# Reading a minibinder's interface with LppJ

The target is LppJ, a lipoprotein from Mycobacteriaceae, possibly represented here by a single domain. The site is a patch of β-strands and surrounding loops, and the binder is a helical protein of 63 residues.

Target sequence: MEPTPIVPSPVVPESQRQAQDTINRYLSDTVNAMPTGSTLDGTRYIVGDGTSFCEDNPSGDDPPVRVTDWRDVEPPEGTDFAGLIDQTGALWKSWGWQVLERDGFDKPNRFGYAPDGYVLQISARPDPTQPPSLIASSPCFPESRRDNGVRKIPVISQTP

Starting binder: QEDELQQGDFRSQLRAIRARMRERGLDPRRLGRLSTSQIEQAIADYMDDLDAVVDALVRLADR

In silico complex, binder last:
């Protein structure tokens, strides 16, 4: 198993809104390359403030957080999910991202590490008849830069 | 506790998972073996069923 890539100069988000906007762009670019009719459906994950803590046991003032964005990938009927995962990894690699499959997650999977420190991951589900998950994560930023007014797009569709 | 999983706040999600582990006689410190990404993926995979999340995380932690 290849070690997780280190990004020497991640672009630390200046705000939760900036992080969410960047994630929206990467998710849109990803779904635009999927088969016609594909969507990224976040509606069952939108409850809450859209962040997680970078540390397992956060302490002190202003512990670091990151924006996460969880999606069900909804491709057209009949799509080969393993093929979709492979093609998505190839897409991220074509953008110049480091791409690998990770142990400790259901397979197949692909983790794409952007040079700005953002990470996208697409994974098979434990039930292989279910469409893959897609999770996007920002670099860590101080908790004080959170913004409870930032909303996720419920369903990200392809653009014309 | 399932409401806390659906509310999306990671601290609340971890609290619910740890509380359910304790109710079942499982040691929550076992989660220390897992990355945040592994915990998030288990939540994403099983969020309708807190016990299924716990079962998945225990299996991963015991590997």
């Amino acid at each position: 198993m290849e070690p997780t890539p280190i990004v020497p100069s991640p672009v630390v988000p200046e705000s939760q809104r900036q992080a969410q906007d960047t994630i929206n762009r990467y998710l849109s670019d990803t779904v635009n390359a999927m088969p016609t009719g594909s969507t990224l459906d976040g509606t069952r994950y939108i409850v809450g403030d859209g962040t997680s803590f970078c540390e397992d046991n956060p302490s002190g003032d202003d512990p670091p957080v990151r924006v996460t964005d969880w999606r069900d990938v909804e491709p057209p009927e009949g799509t080969d999910f393993a093929g979709l995962i492979d093609q998505t990894g190839a897409l991220w690699k074509s953008w110049g991202w480091q791409v690998l499959e990770r142990d400790g997650f259901d397979k197949p999977n692909r983790f794409g590490y952007a040079p700005d420190g953002y990470v996208l991951q697409i994974s098979a589900r434990p039930d292989p008849t279910q469409p893959p998950s897609l999770i996007a994560s920002s670099p860590c930023f101080p908790e004080s830069r959170r913004d409870n007014g930032v909303r996720k797009i419920p369903v990200i569709s392809q653009t014309p | 506790q399932e409401d806390e999983l659906q509310q999306g706040d990671f601290r609340s999600q971890l609290r619910a998972i740890r509380a359910r582990m304790r109710e079942r006689g499982l040691d929550p410190r076992r989660l220390g073996r897992l990355s945040t990404s592994q915990i998030e993926q288990a939540i994403a995979d099983y969020m309708d069923d807190l016990d299924a999340v716990v079962d998945a995380l225990v299996r991963l932690a015991d590997r």

Every structure below is a computer model, and every binding outcome is a prediction drawn from those models. Each design mutates the parent sequence, the best so far, which changes only where stated. Target residues are identified as such, and all others are the binder's.

## Helix 3 and its surroundings

Problem 1. The design combines G8→N, R11→E and Q38→E. G8 grazes target V47 and G48, R11 rests on target F53, and Q38 lies against target F105 while hydrogen-bonding to the target's G104 backbone. Is predicted binding stronger or weaker?

Solution. Much weaker, with no reliable placement on the target. Added negative charge may suit this acid-rich site poorly, though no single mutation can be blamed.

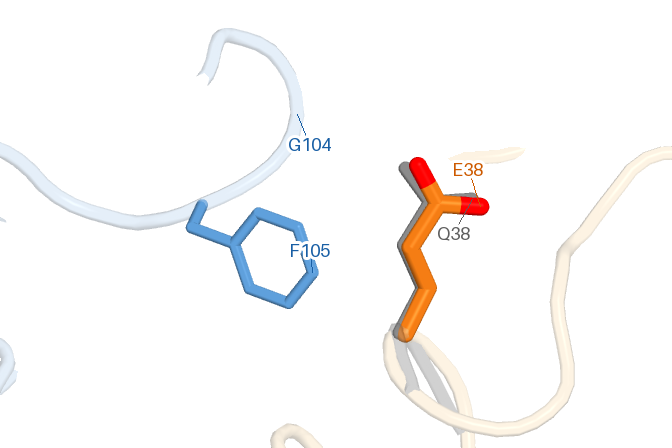
Q38→E near target G104 and F105, overlaid on the parent's pose, with the old side chain gray, the new one orange and target residues blue. Each close-up shows one of several predicted models, with close polar atoms joined by dashes; the text goes by what most predictions agree on, which may be fewer bonds.

Problem 2. E40, in helix 3, hydrogen-bonds to target S52 and leans on target W70. Would E40→L leave predicted binding unaffected?

Solution. No, it drops sharply, and the model finds no convincing pose. Leucine cannot hydrogen-bond through its side chain, which probably matters here.

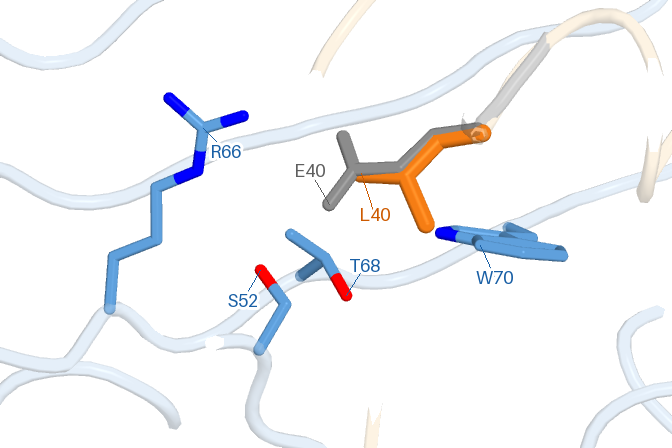
E40→L overlaid on the parent's pose, near target S52, T68 and W70.

Problem 3. A44, in helix 3, touches target W70 and makes backbone hydrogen bonds to target Y45 and R125. Does A44→V undermine the parent's predicted binding?

Solution. No, it builds on it. Valine keeps those bonds and packs against target Y45, W70 and I135, apparently filling hydrophobic space that alanine leaves empty. E40 switches its hydrogen bond from target S52 to W70. This becomes the parent sequence.

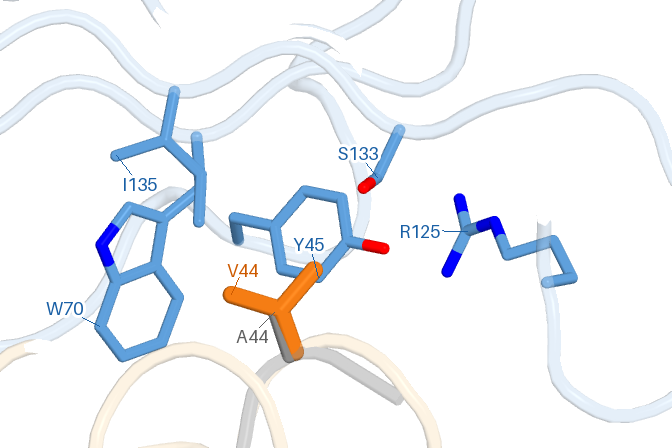
A44→V among target Y45, W70, R125 and I135.

Problem 4. Next come Q6→M, V44→T and M47→L. Q6 brushes target V47, V44 sits against target Y45, W70 and I135, and loop residue M47 touches target Y45 and W70. Does predicted binding go down?

Solution. Yes, steeply, and no trustworthy pose emerges. Threonine's hydroxyl may be unwelcome among hydrophobic neighbors, but the other mutations could also contribute.

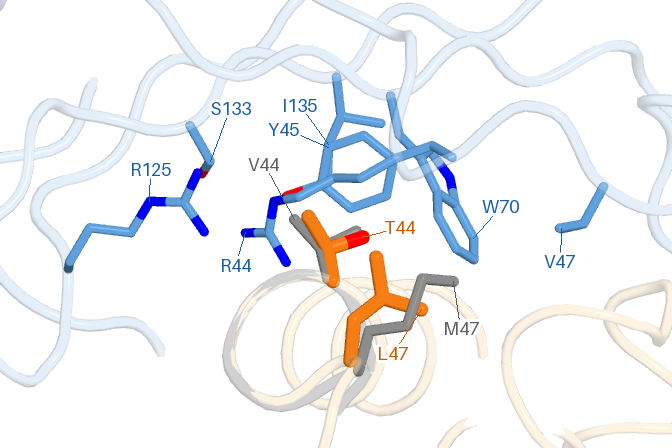
V44→T and M47→L overlaid on the parent's pose, near target Y45, W70 and I135.

## The loops and flanking helices

Problem 5. Consider R30→K, M47→F and A52→G. Only M47 has steady contacts, with target Y45 and W70. Is modeled binding stronger or weaker?

Solution. Stronger. F47 spreads across target R44, Y45, V47 and W70, while T36 gains hydrogen bonds to target E55 and D56. The broad aromatic ring is a plausible cause, since K30 and G52 stay off the target, but it is not tested alone. All three mutations enter the parent sequence.

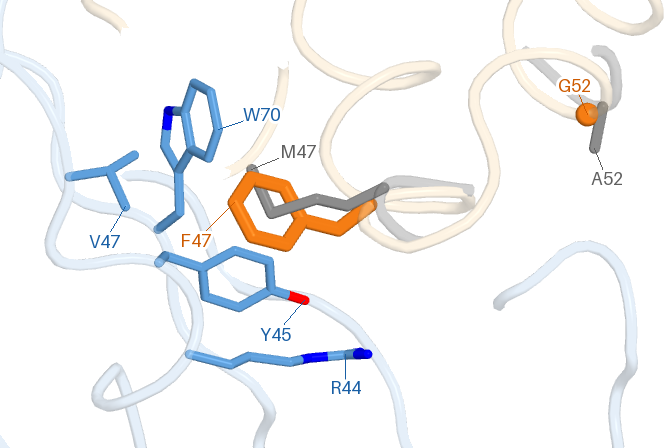
M47→F and A52→G, shown with target R44, Y45, V47 and W70.

Problem 6. R11 in helix 1 contacts target F53, L34 has no steady partner, and I43 in helix 3 contacts target W70. Would R11→K, L34→Y and I43→F leave predicted binding unaffected?

Solution. No, it falls greatly, and the binder shifts. F43 still meets target W70 and Y34 remains free, but K11 moves to target P58 and F10 leaves target S52. Either a displaced helix 1 or phenylalanine's extra bulk could be responsible.

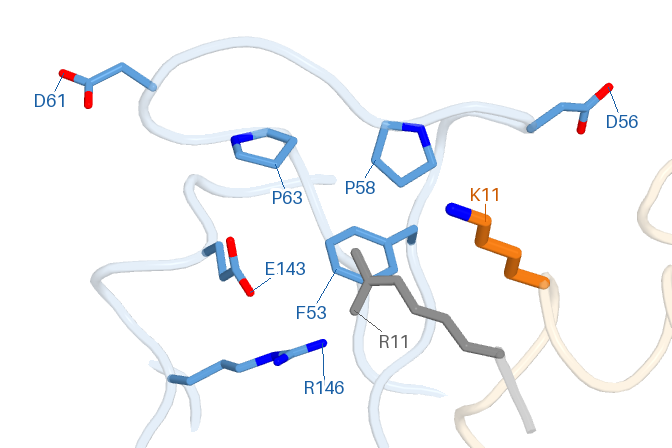
R11→K near target F53, D56 and P58.

Problem 7. Q6 skims target V47, and S37 in helix 3 rests on target F105. Do Q6→P and S37→A undermine predicted binding?

Solution. No, it keeps pace. P6 has no lasting contact, and A37 still meets target F105. T36 and V44 lose hydrogen bonds, perhaps offset by E40 packing against target I135.

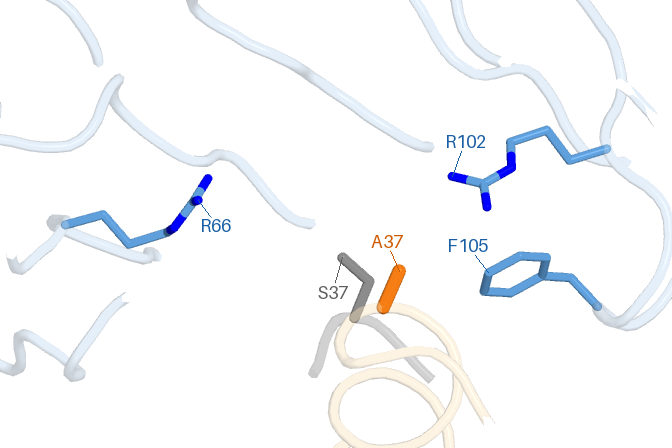
S37→A near target R66, R102 and F105.

Problem 8. Now S37→A comes alone, at the same contact with target F105. Does predicted binding go down?

Solution. No, it stays about level. Alanine preserves the contact, although E40 stops packing against target T68. The serine hydroxyl appears dispensable.

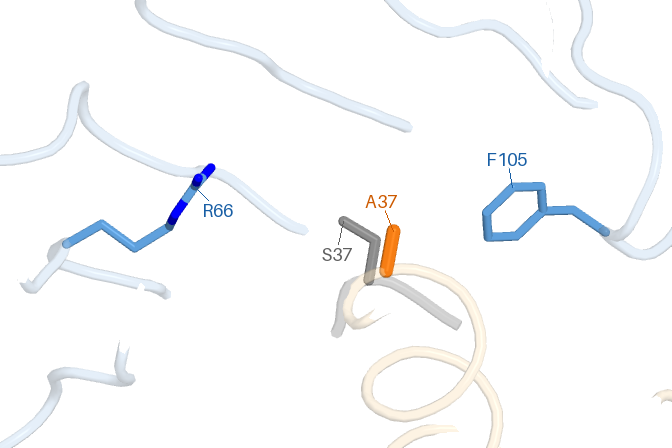
S37→A beside target R66 and F105.

Problem 9. L31 in helix 2 has no steady contact, while L60 in helix 4 touches target G104. With L31→M and L60→Q, is predicted binding stronger or weaker?

Solution. Neither; it is about equal. M31 grazes target N57 and Q60 loses its contact, suggesting that both positions are peripheral.

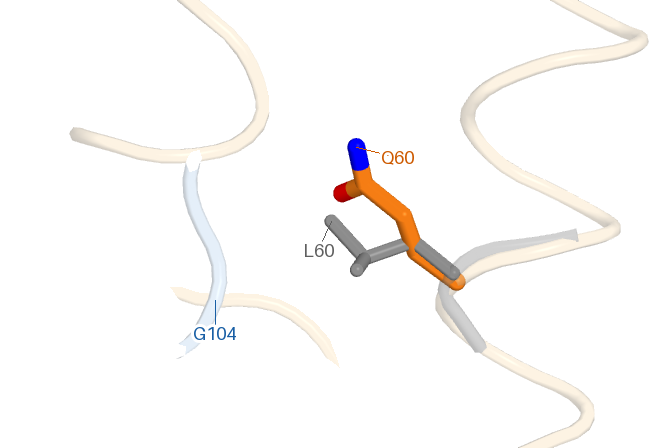
L60→Q near target G104.

Problem 10. R33, in helix 2, has no steady partner on the target. Would R33→K leave predicted binding unaffected?

Solution. Yes, essentially. Lysine keeps the charge and likewise stays clear. V44 loses its backbone bond to target Y45 without evident cost.

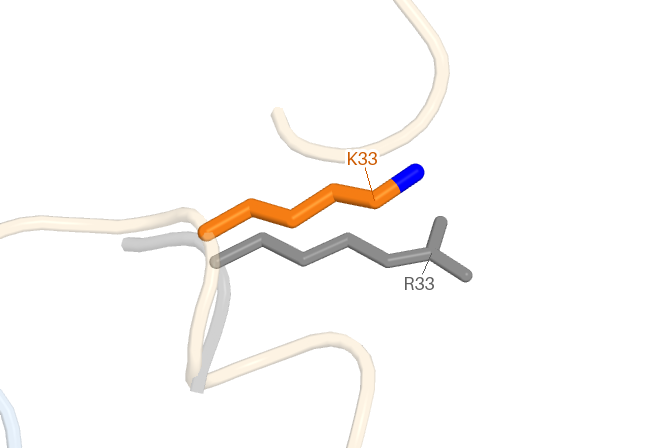
R33→K, with no target residue close enough to draw.

## The N-terminal segment and the central contacts

Problem 11. G8 brushes target V47 and G48, R33 is free, and Q41 in helix 3 packs against target F105 and hydrogen-bonds to target Q121 and S133. Do G8→E, R33→Y and Q41→F undermine predicted binding?

Solution. Yes, severely, leaving no dependable pose. Phenylalanine cannot replace glutamine's hydrogen bonds, a likely cost, though losing the flexible glycine may also matter.

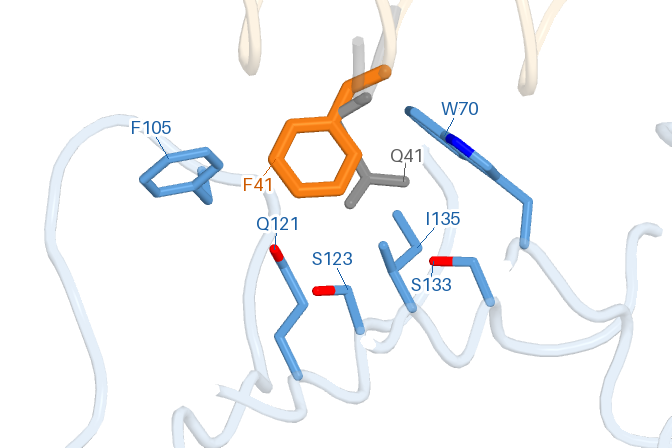
Q41→F near target F105, Q121 and S133.

Problem 12. Neither D3 in the opening loop nor R15 in helix 1 steadily touches the target. After D3→N and R15→A, does predicted binding go down?

Solution. No, it goes up. Both positions remain out of contact, while E40 regains its hydrogen bond to target S52. The contacts do not explain how these mutations help. This becomes the parent sequence.

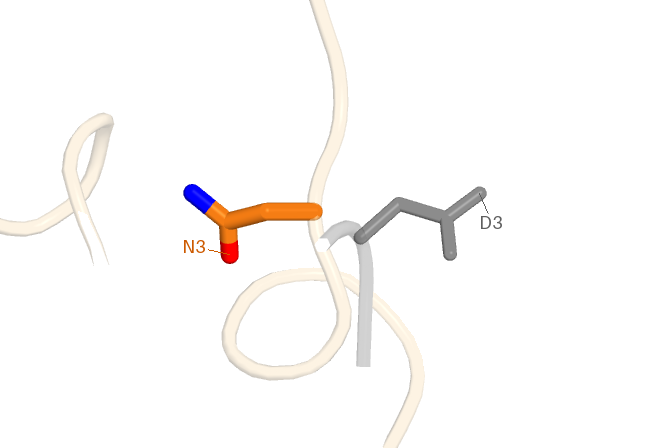
D3→N, with no target residue within drawing range.

Problem 13. E40 now hydrogen-bonds to target S52, T68 and W70. D45, in helix 3, forms a salt bridge with target R125, touches target P126 and lies near the like-charged target D106. With E40→D and D45→K, is predicted binding stronger or weaker?

Solution. Far weaker, with no credible pose. Aspartate may be too short to reach glutamate's partners, and lysine would face the positive target R125. Either could account for the loss.

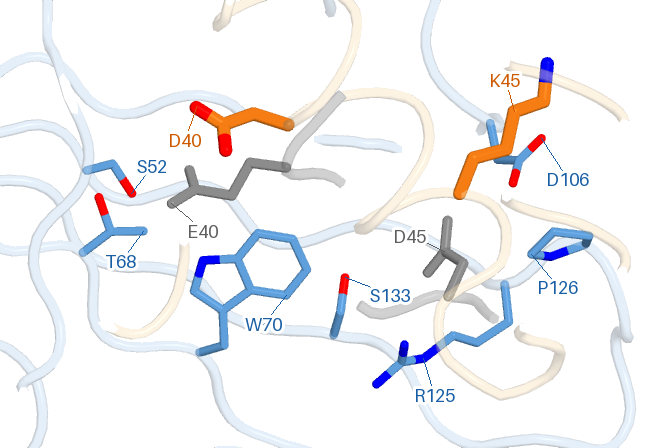
E40→D and D45→K near target S52, T68, W70, D106 and R125.

Problem 14. Loop residue D9 sits near the like-charged target D49, and R11 lies against target F53. Would D9→S and R11→H leave predicted binding unaffected?

Solution. No, it drops. S9 only skims target G48 and T51, H11 leaves target F53 and grazes target D56, and E40 loses its bonds to target S52 and T68. These losses seem to outweigh any relief from charge repulsion.

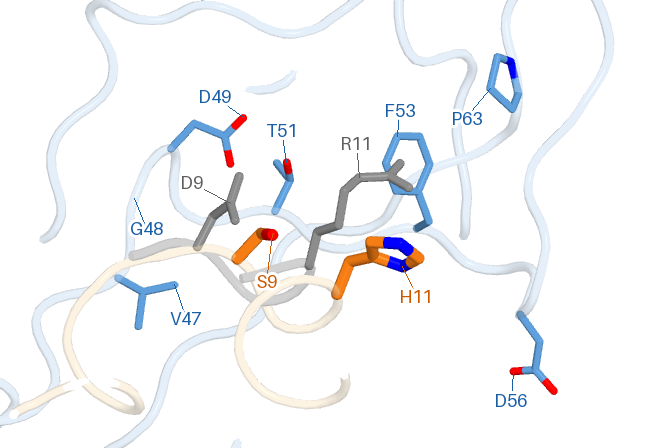
R11→H and D9→S near target D49, T51, F53 and D56.

Problem 15. R11 contacts target F53, and L31 lightly touches target N57. Do R11→I and L31→Y undermine predicted binding?

Solution. Yes, heavily. I11 packs against target F53 and P58, Y31 has no steady contact, and E40 again loses its bonds to target S52 and T68. Touching target F53 seems insufficient by itself. Arginine's length and charge may both count, although it is never replaced alone.

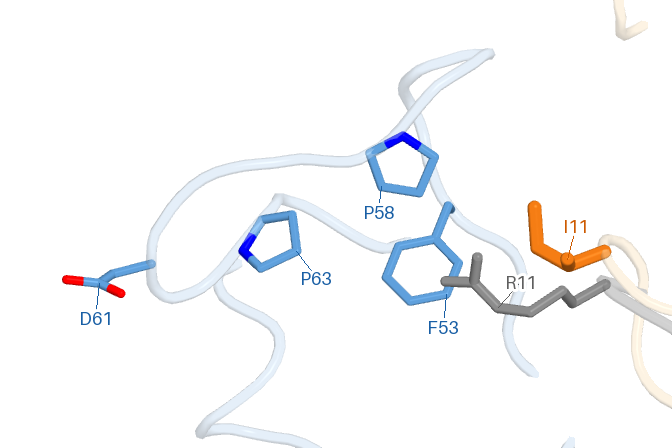
R11→I near target F53, P58 and P63.

Problem 16. E40 bonds to target S52, T68 and W70, and Y46, just past helix 3, rests on target P126. After E40→R and Y46→P, does predicted binding go down?

Solution. Yes, drastically, and the model cannot place the binder with confidence. Arginine reverses the charge and adds bulk, while proline may distort the loop; their effects cannot be separated.

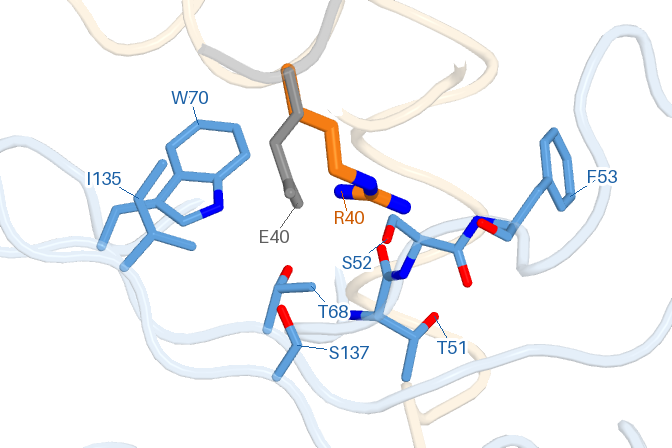
E40→R overlaid on the parent's pose, near target S52, T68 and W70.

Problem 17. E40→L is applied to the current parent sequence, where glutamate bonds to target S52, T68 and W70. Is predicted binding stronger or weaker?

Solution. Much weaker. Leucine makes only glancing contact with target W70. Together with the other substitutions here, this suggests a need for both glutamate's reach and its hydrogen-bond acceptors.

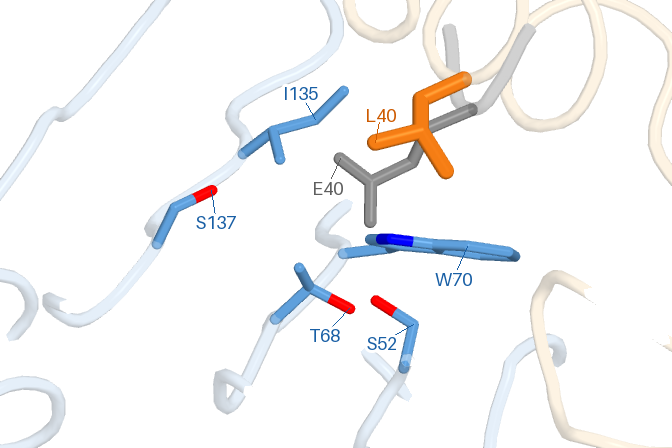
E40→L near target S52, T68 and W70.

## The whole interface

The best design is the one from Problem 12, carrying D3→N, R15→A, R30→K, A44→V, M47→F and A52→G. Its modeled interface is confident, and its predicted binding is far better than the starting binder's.

Final binder: QENELQQGDFRSQLAAIRARMRERGLDPRKLGRLSTSQIEQAIVDYFDDLDGVVDALVRLADR

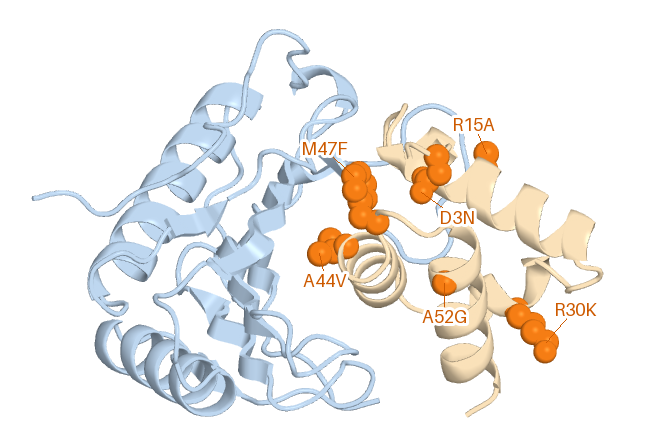
The final complex, with the target pale blue, the binder pale orange and side chains that differ from the start as orange spheres.

The predictions favor an interface centered on helix 3 and the following loop. The clearest preferences, each tested alone, are glutamate at 40, bonding to target S52, T68 and W70, and valine at 44, filling the space by target Y45, W70 and I135. Position 37 accepts serine or alanine.

Evidence from combined mutations is less certain. It favors an aromatic ring at 47, glutamine at 41 for target Q121 and S133, an acid at 45 for target R125, and arginine at 11 against target F53. The predictions argue against leucine at 40 and, more tentatively, against shortening that side chain or reversing its charge, adding polarity at 44, or placing bulky rings at 41 and 43.